Our target was the glycine cleavage system H protein from Carnobacteriaceae: MTEKKRYYTEEHEWVEIIEGNTARVGITEHAQEQLGDIVFVDYTSDLQEVAVGDDIVTVESVKSVSDVYAPVSGTVTKQNEQLADAPETVNVSAMDQGWMIEMEISDPSELKHLMDEEAYQAFLAEEEA

Our starting binder was this nanobody, numbered sequentially along its chain: QVQLVESGGGLVQAGGSLRLSCVVSGSDISRSLMGWYRQAPGKQRELVAAINSRGRTYYVDSVKGRFTISKDNAKKTVYLQMNSLKPEDTADYFCNLKEASEGPIDVWGQGTQVTVSS

The two are predicted to dock like this:
């Protein structure tokens, strides 16, 4: 199982299925462009169990302060410790090295409410109109 | 109606020190991202230092080890202690407040001039 699938929210979060129900979560290339230079990535205290829509991360940049929300419910198993010292990693590699949490998805049916790549690109194009 | 008032700028010789203050009204700043920015003539405004709601600090490389940002939540004041000043630190210094909320807040002060003579 080497093929990875990504899902997207209207708040510009991505979920990438790594293996089984293990997933990574971050913000999209579009989101990091809108934020500009990121100076802090701050995790919500005691992140363990999250429900869809819970605050997981606050991203603080030269342009704005924005909350990042859990796109699916589950158990947070890792936080990207690199972002504490190198938050600019999100600017440079939003969709890869800039992942924010790793989690075990508790309800995979929630992915049906998210956009795939084609839907997300259409969503972005519609926001520009 | 958040307002920011900077003070503490002035003329100083190279190697000297200044302490900038930014007094905030209309916010308790405990949940805010506070920043100091500077703008030299003919240049874009740039971030110098930031302090977030958790007290974490960020500095641009050119000021690391020389400048210290701090805050006093009770006084609603943010400080920039500037030591070992260099002529290239000459600029207008601006305080900034940002908050994530249902109506995002992004407020700037009027600035205070720092001039460092050689």
């Amino acid at each position: 199982m080497t093929e990875k699938k990504r899902y997207y929210t209207e708040e510009h979060e991505w979920v990438e299925i790594i293996e089984g129900n293990t997933a990574r979560v971050g913000i999209t290339e579009h989101a990091q462009e809108q934020l500009g230079d990121i100076v802090f990535v701050d995790y919500t205290s005691d992140l363990q169990e999250v429900a869809v829509g819970d605050d997981i991360v606050t991203v603080e940049s030269v342009k704005s302060v924005s909350d990042v929300y859990a796109p699916v419910s589950g158990t947070v198993t890792k936080q990207n410790e690199q972002l504490a010292d190198a938050p600019e990693t999100v600017n440079v590699s939003a969709m890869d090295q800039g992942w924010m949490i790793e989690m075990e998805i508790s309800d995979p049916s929630e992915l049906k409410h998210l956009m795939d790549e084609e839907a997300y690109q259409a969503f972005l194009a519609e926001e520009e109109a | 109606q958040v307002q920011l008032v900077e003070s503490g700028g002035g003329l100083v010789q190279a190697g000297g020190s200044l302490r900038l203050s930014c007094v905030v009204s209309g916010s308790d700043i405990s949940r805010s991202l506070m920043g100091w920015y500077r703008q030299a003539p003919g240049k874009q405004r740039e971030l110098v230092a930031a302090i977030n709601s958790r007290g974490r600090t960020y500095y641009v490389d050119s000021v690391k080890g020389r400048f210290t940002i701090s805050k006093d939540n009770a006084k609603k004041t943010v400080y920039l202690q500037m030591n070992s000043l260099k002529p290239e630190d000459t600029a207008d210094y601006f305080c900034n407040l940002k908050e994530a909320s249902e109506g995002p807040i992004d407020v700037w002060g009027q600035g205070t001039q720092v001039t460092v003579s050689s």

Every structure and verdict here came from a prediction of the interface, not from a lab experiment.

The first mutant carried the binder replacements p.Ala50Leu and p.Arg54Lys, both in CDR2, and as I read the prediction, it was a non-event for binding. Lys54 kept the arginine's packing against target Asp42 and its hydrogen bond to the backbone of target Tyr43, as one long, positive side chain might for another. Leu50, like the alanine, only grazed the target. The starting design remained the current lead.

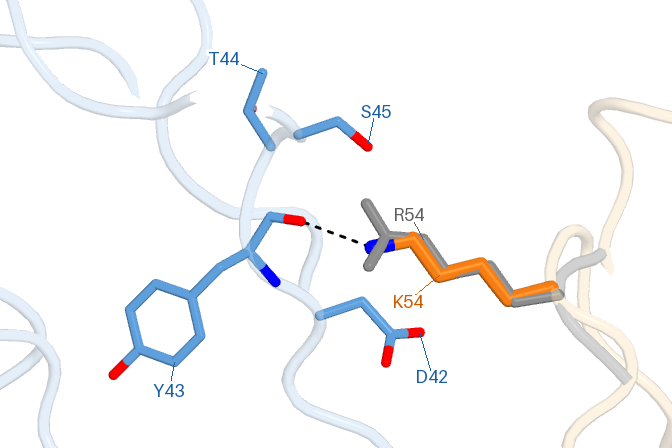
Binder p.Arg54Lys is shown with the old side chain gray, the new one orange, and target Asp42 through Ser45 blue. These views use one predicted model apiece and draw its polar contacts as dashes; a bond that most other predictions lack is treated as absent in the text.

Once p.Asn52Phe in CDR2 and p.Ala100Lys in CDR3 were introduced, the nanobody became a far weaker binder in the prediction, with no reliable placement on the target. Asn52 had hydrogen-bonded to target Asp42 and Glu60, which a phenyl ring cannot do, and Ala100 had rested against target Val65. Either replacement could have been responsible.

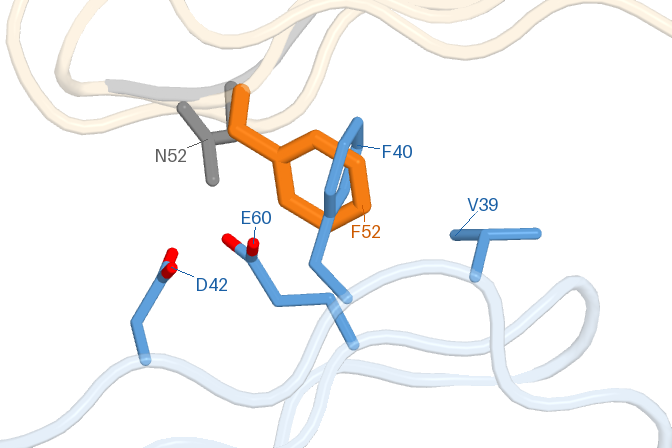
Binder p.Asn52Phe is overlaid on the earlier pose, beside target Phe40, Asp42 and Glu60.

My note on p.Arg56Tyr in CDR2 with p.Glu99Arg in CDR3 was that they seemed to hurt predicted binding. Tyr56 still lay against target Phe40, but gave up the salt bridge to target Asp42 and the hydrogen bond to the backbone of target Ala84. Binder Asn52 also lost its bond to Asp42, and a new salt bridge from binder Arg54 apparently did not compensate. Position 99 hardly met the target in either form, so I suspected position 56.

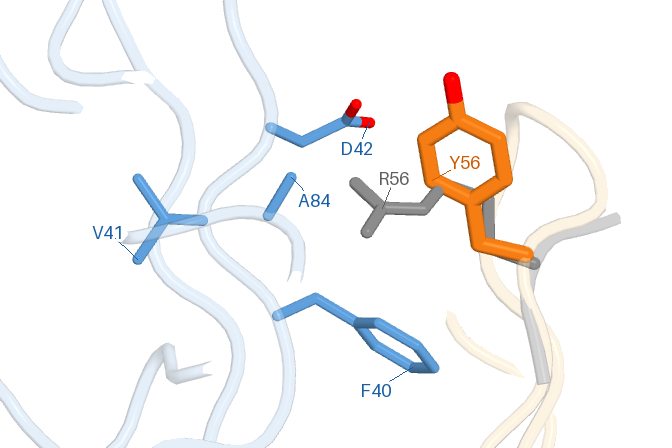
Binder p.Arg56Tyr appears with target Phe40, Val41, Asp42 and Ala84.

Against the current lead, p.Arg54Leu with the CDR3 replacement p.Asp106Glu likely tied on predicted binding. Leu54 still leaned on target Asp42 without bonding to target Tyr43, and Glu106 lost a faint contact with target Lys63. The hydrogen bond from binder framework residue Tyr37 to the backbone of target Val62 also went. A positive charge at position 54 thus looked dispensable.

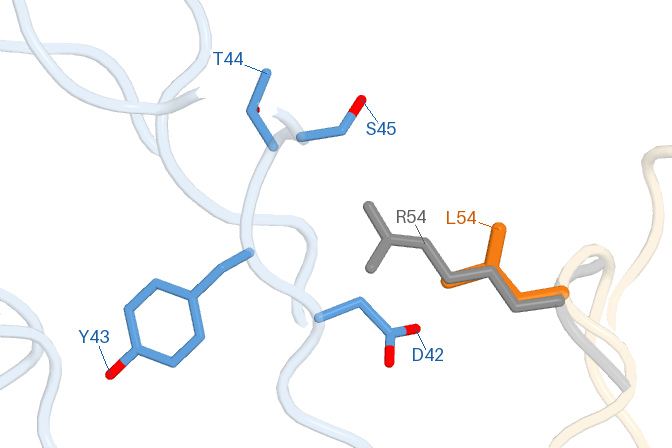
Binder p.Arg54Leu is drawn beside target Asp42 through Ser45.

What p.Ala50Trp with p.Ala100Phe did to modelled binding was reduce it sharply. No dependable complex emerged. The alanines had sat near target Phe40 and Val65, respectively, so one or both large rings may have crowded the interface.

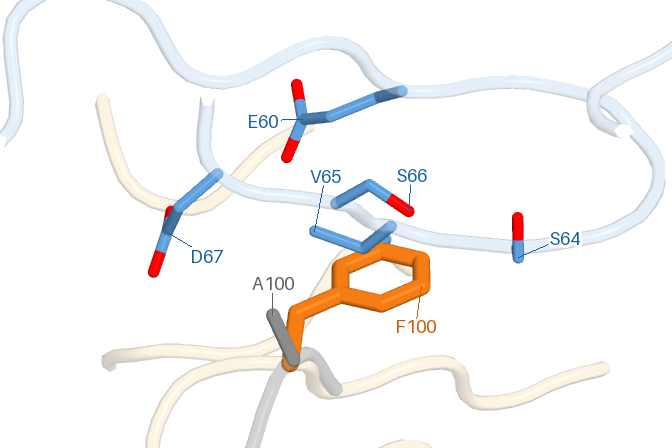
Binder p.Ala100Phe is overlaid on the earlier pose, near target Glu60 and Ser64 through Asp67.

The way I saw it, p.Leu33Thr in CDR1 with p.Arg56Leu was a loss for predicted binding. Thr33 traded the leucine's packing against target Phe40, Glu60 and Val65 for a hydrogen bond to Glu60. Leu56 touched target Phe40 and Asp42 but could not make the arginine's polar bonds. Binder Arg54 again picked up a salt bridge to Asp42, and again that seemed insufficient.

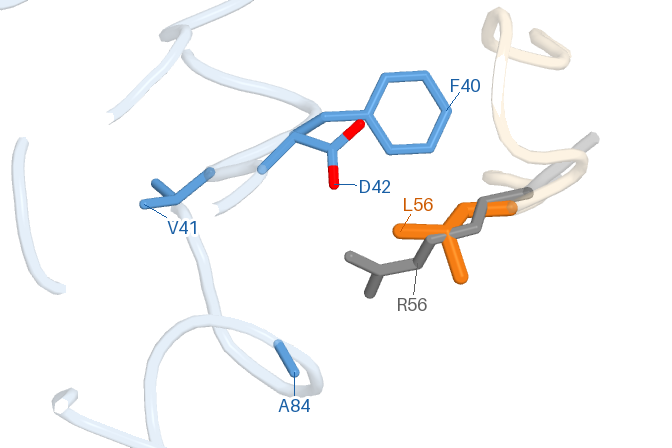
Binder p.Arg56Leu is shown among target Phe40, Val41, Asp42 and Ala84.

With p.Asn52Ile and p.Tyr58Ser introduced into CDR2, the nanobody was expected to bind far more weakly, and its placement became uncertain. Isoleucine could not hydrogen-bond to the target's acids, while serine was probably too small to cover target Val39 and Phe40 as the tyrosine had.

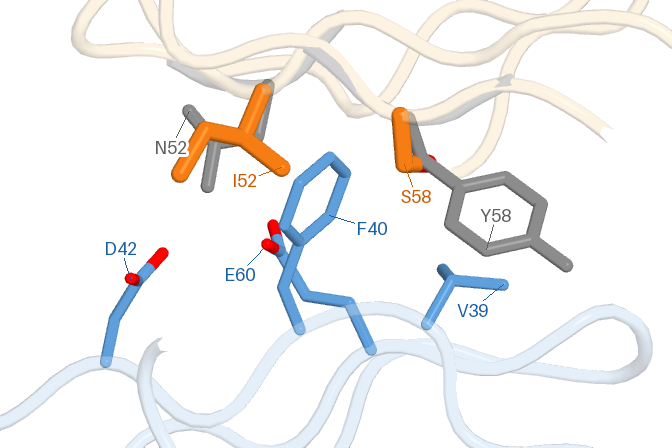
Binder p.Asn52Ile and p.Tyr58Ser are overlaid on the earlier pose, with target Val39, Phe40, Asp42 and Glu60.

My comment on p.Asn52His with the CDR3 replacement p.Lys98Ile was that they seemed to hurt computed binding badly. There were no trustworthy new contacts to inspect. Lys98 had bonded to the backbone of target Val62 and lain along target Lys63 and Ser64. A branched isoleucine may have fitted poorly there, or histidine may have missed the asparagine's bonding geometry.

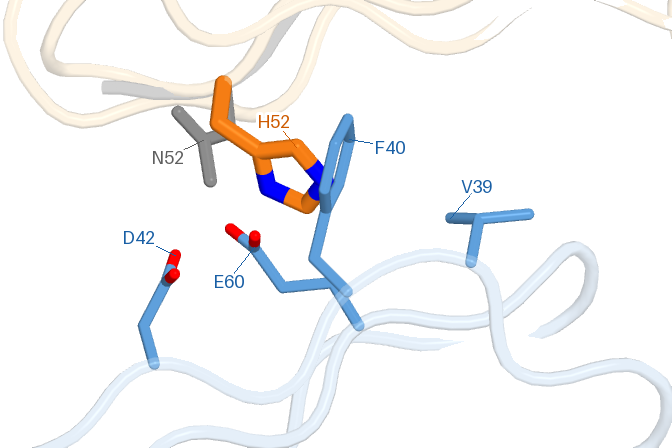
Binder p.Asn52His is superimposed on the earlier pose, near target Phe40, Asp42 and Glu60.

Against the current lead, p.Leu33Ile with p.Ala50Gly likely lost on predicted binding, and by a wide margin. These modest changes left no settled pose, which the old contacts did not readily explain. Perhaps isoleucine's branching disturbed packing around target Phe40, or glycine loosened the binder's backbone.

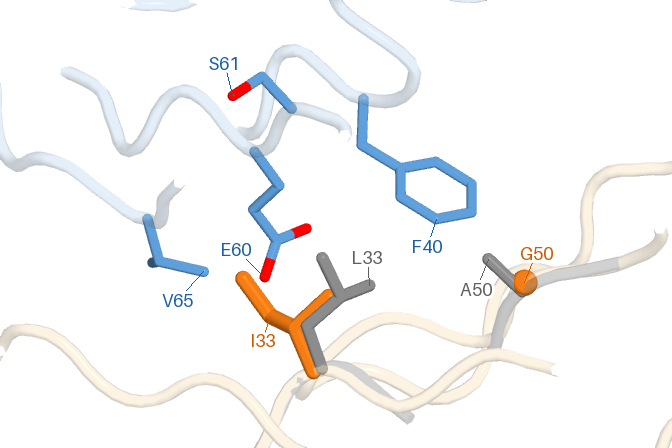
Binder p.Leu33Ile and p.Ala50Gly are overlaid on the earlier pose, beside target Phe40, Glu60 and Val65.

The effect of p.Tyr58Ala with p.Lys98Asp was to cut modelled binding drastically, leaving the nanobody without a clear position. Alanine removed the ring that had covered target Val39 and Phe40. Aspartate put a short, negative side chain opposite a generally acidic target, which may have added repulsion.

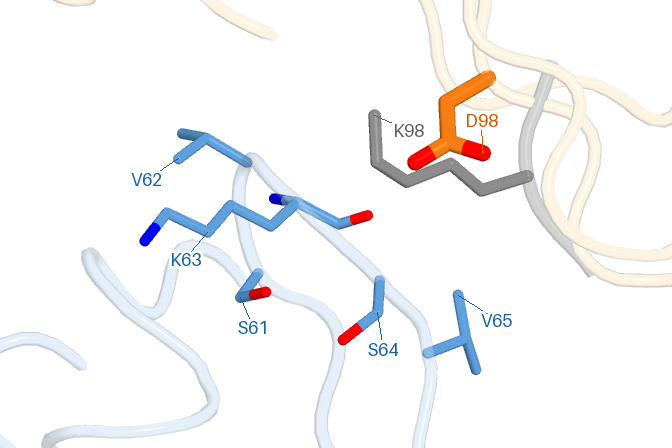
Binder p.Lys98Asp appears with target Ser61 through Val65.

To my eye, p.Leu33Trp with p.Ala100Leu was a heavy loss for predicted binding. The complex could not be modelled with confidence. Both original residues had touched target Val65, so enlarging them together may have overfilled that area, although either alone might have been the problem.

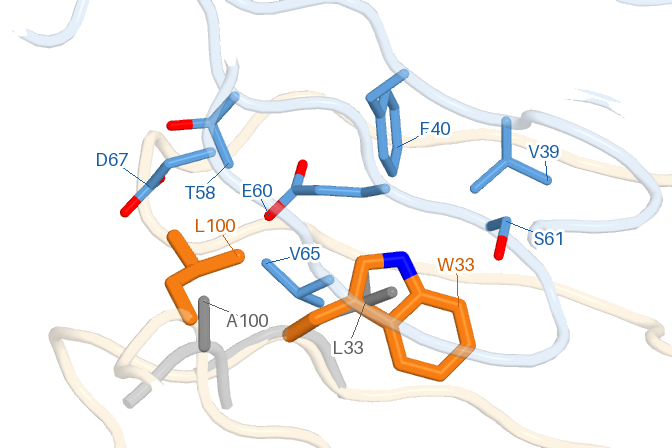
Binder p.Leu33Trp and p.Ala100Leu are superimposed on the earlier pose, near target Phe40, Glu60, Val65 and Asp67.

Once p.Asn52His and p.Arg56Ala went in, the nanobody became a far weaker predicted binder, with no convincing docking arrangement. Both original side chains had bonded to target Asp42, so I inferred that the polar network around that acid mattered.

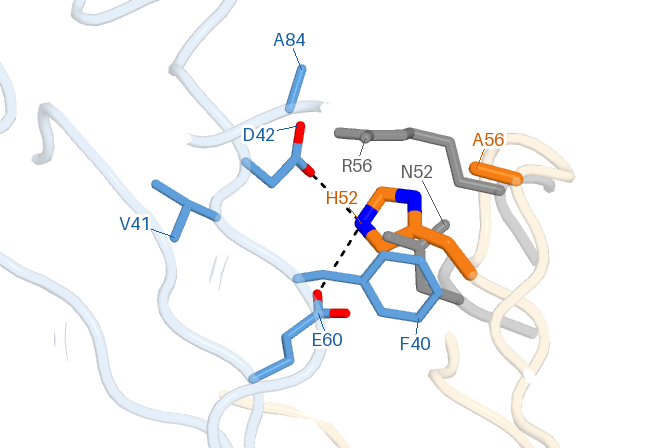
Binder p.Asn52His and p.Arg56Ala are drawn with target Phe40, Asp42, Glu60 and Ala84.

My note on p.Leu33Phe with the CDR2 replacement p.Gly55Asp was that they seemed to help predicted binding. Phe33 kept the leucine's contacts and also reached target Val39, suggesting that a flat ring suited this hydrophobic patch. Binder Lys98 lost its backbone hydrogen bond but gained packing against target Val65, and binder Ala100 met target Ser66. Asp55 made no consistent contact, though it could have helped indirectly. This mutant became the current lead.

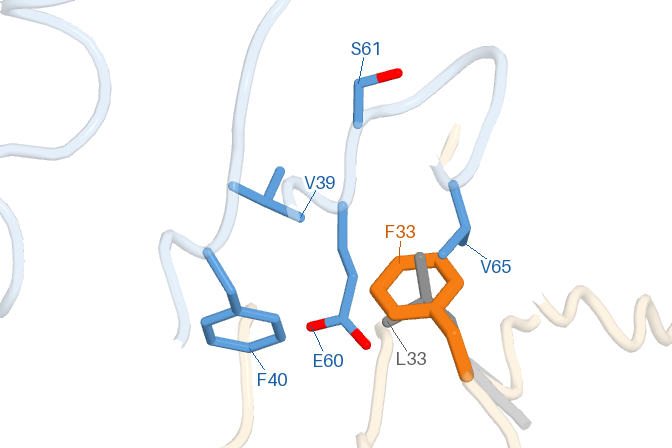
Binder p.Leu33Phe is shown with target Val39, Phe40, Glu60 and Val65.

Against that new lead, p.Ile29Pro in CDR1 with p.Lys98Asp likely lost heavily on computed binding, and no reliable pose remained. Lys98 had stretched along target Lys63, Ser64 and Val65, a reach that aspartate probably lacked. Ile29 had made no lasting contact, but proline could have distorted its loop.

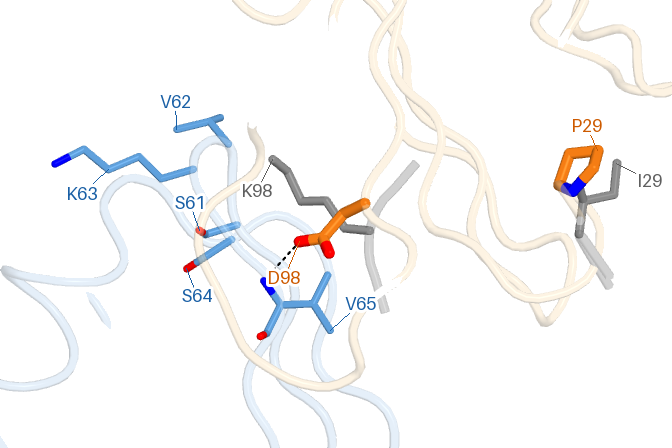
Binder p.Lys98Asp and p.Ile29Pro appear with target Ser61 through Val65.

What p.Ser32Ala in CDR1 with p.Arg54Lys did to predicted binding was improve it. The contacts did not explain why: position 32 had no steady partner before or after, and Lys54 met target Asp42 and Tyr43 just as arginine had. The same lysine had featured in an earlier tie, so I credited only the pair. Both joined the current lead.

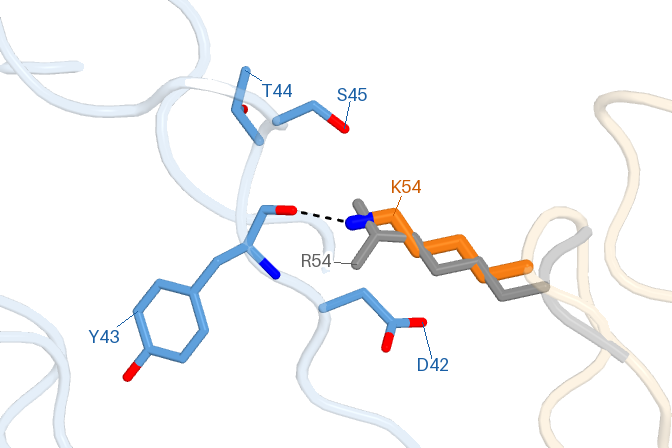
Binder p.Arg54Lys is drawn beside target Asp42 through Ser45.

As I saw it, p.Ala100Leu with p.Pro104Leu, both in CDR3, was a gain for modelled binding. Leu100 extended along target Val65, Ser66 and Asp67, while Leu104 reached target Ser64, where proline had made no steady contact. Binder Arg56 added a hydrogen bond to the backbone of target Val41, and binder Phe33 let go of Val65. Broader coverage of this strand plausibly helped, and Leu100's success here cast suspicion on its earlier partner, Trp33. Both leucines were carried forward.

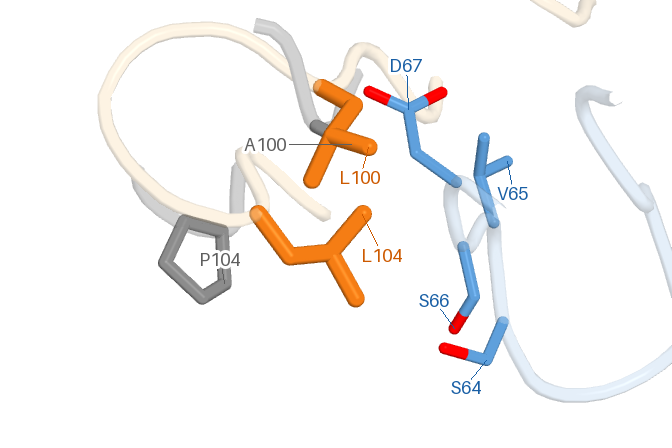
Binder p.Ala100Leu and p.Pro104Leu are shown along target Ser64 through Asp67.

Once p.Lys54Arg and p.Leu100Tyr were introduced, the nanobody became a weaker predicted binder than the current lead. Both positions kept their target partners, and binder Phe33 even regained target Val65, so the contacts offered no clear reason. Neither replacement was kept.

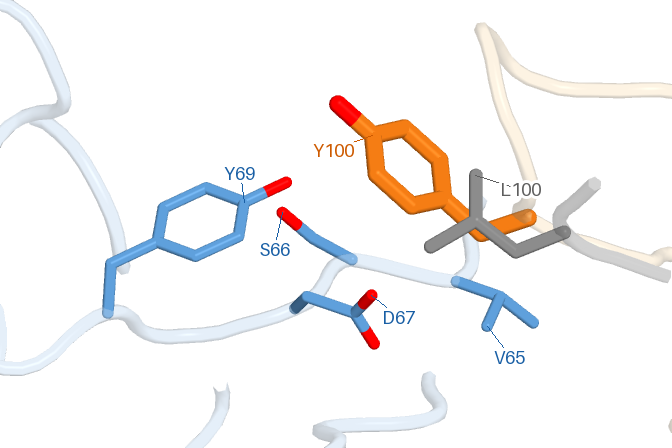
Binder p.Leu100Tyr appears with target Val65, Ser66, Asp67 and Tyr69.

The best design overall therefore carried p.Ser32Ala, p.Leu33Phe, p.Arg54Lys, p.Gly55Asp, p.Ala100Leu and p.Pro104Leu. It was predicted to bind far better than the start, with a confidently modelled interface, and this was its sequence: QVQLVESGGGLVQAGGSLRLSCVVSGSDISRAFMGWYRQAPGKQRELVAAINSKDRTYYVDSVKGRFTISKDNAKKTVYLQMNSLKPEDTADYFCNLKELSEGLIDVWGQGTQVTVSS

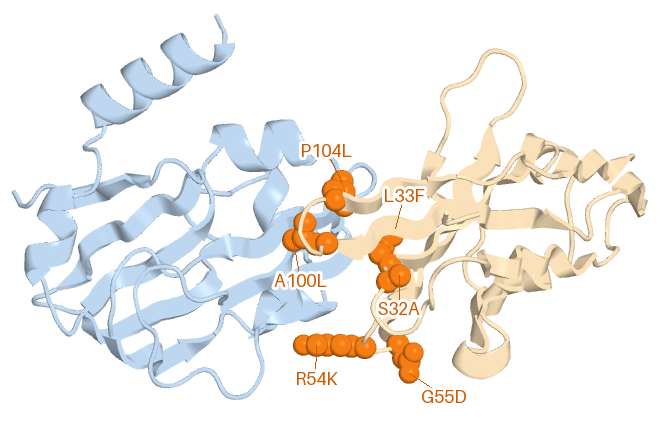
The whole final complex shows the target in pale blue, the binder in pale orange, and side chains changed from the start as orange spheres.

So what did this target want? The predictions favored aromatic cover over target Val39 and Phe40, supplied by binder Phe33 and Tyr58. Beside that patch they favored a compact hydrogen-bonding Asn52, facing target Asp42 and Glu60, and a long, positive Arg56, reaching Asp42 and the target's backbone. Binder position 54 was more forgiving, with lysine in the best design. Along target Lys63 through Asp67, the preferred set was binder Lys98 with aliphatic Leu100 and Leu104, while the binder's framework Tyr37 and Leu47 held target Val62.

The predictions disfavored every mutant that replaced binder Asn52, Arg56, Tyr58 or Lys98. They also went against those with threonine, isoleucine or tryptophan at binder position 33, glycine or tryptophan at 50, and lysine or an aromatic ring at 100. Because the replacements always came in pairs, each of these single-position preferences remained an inference.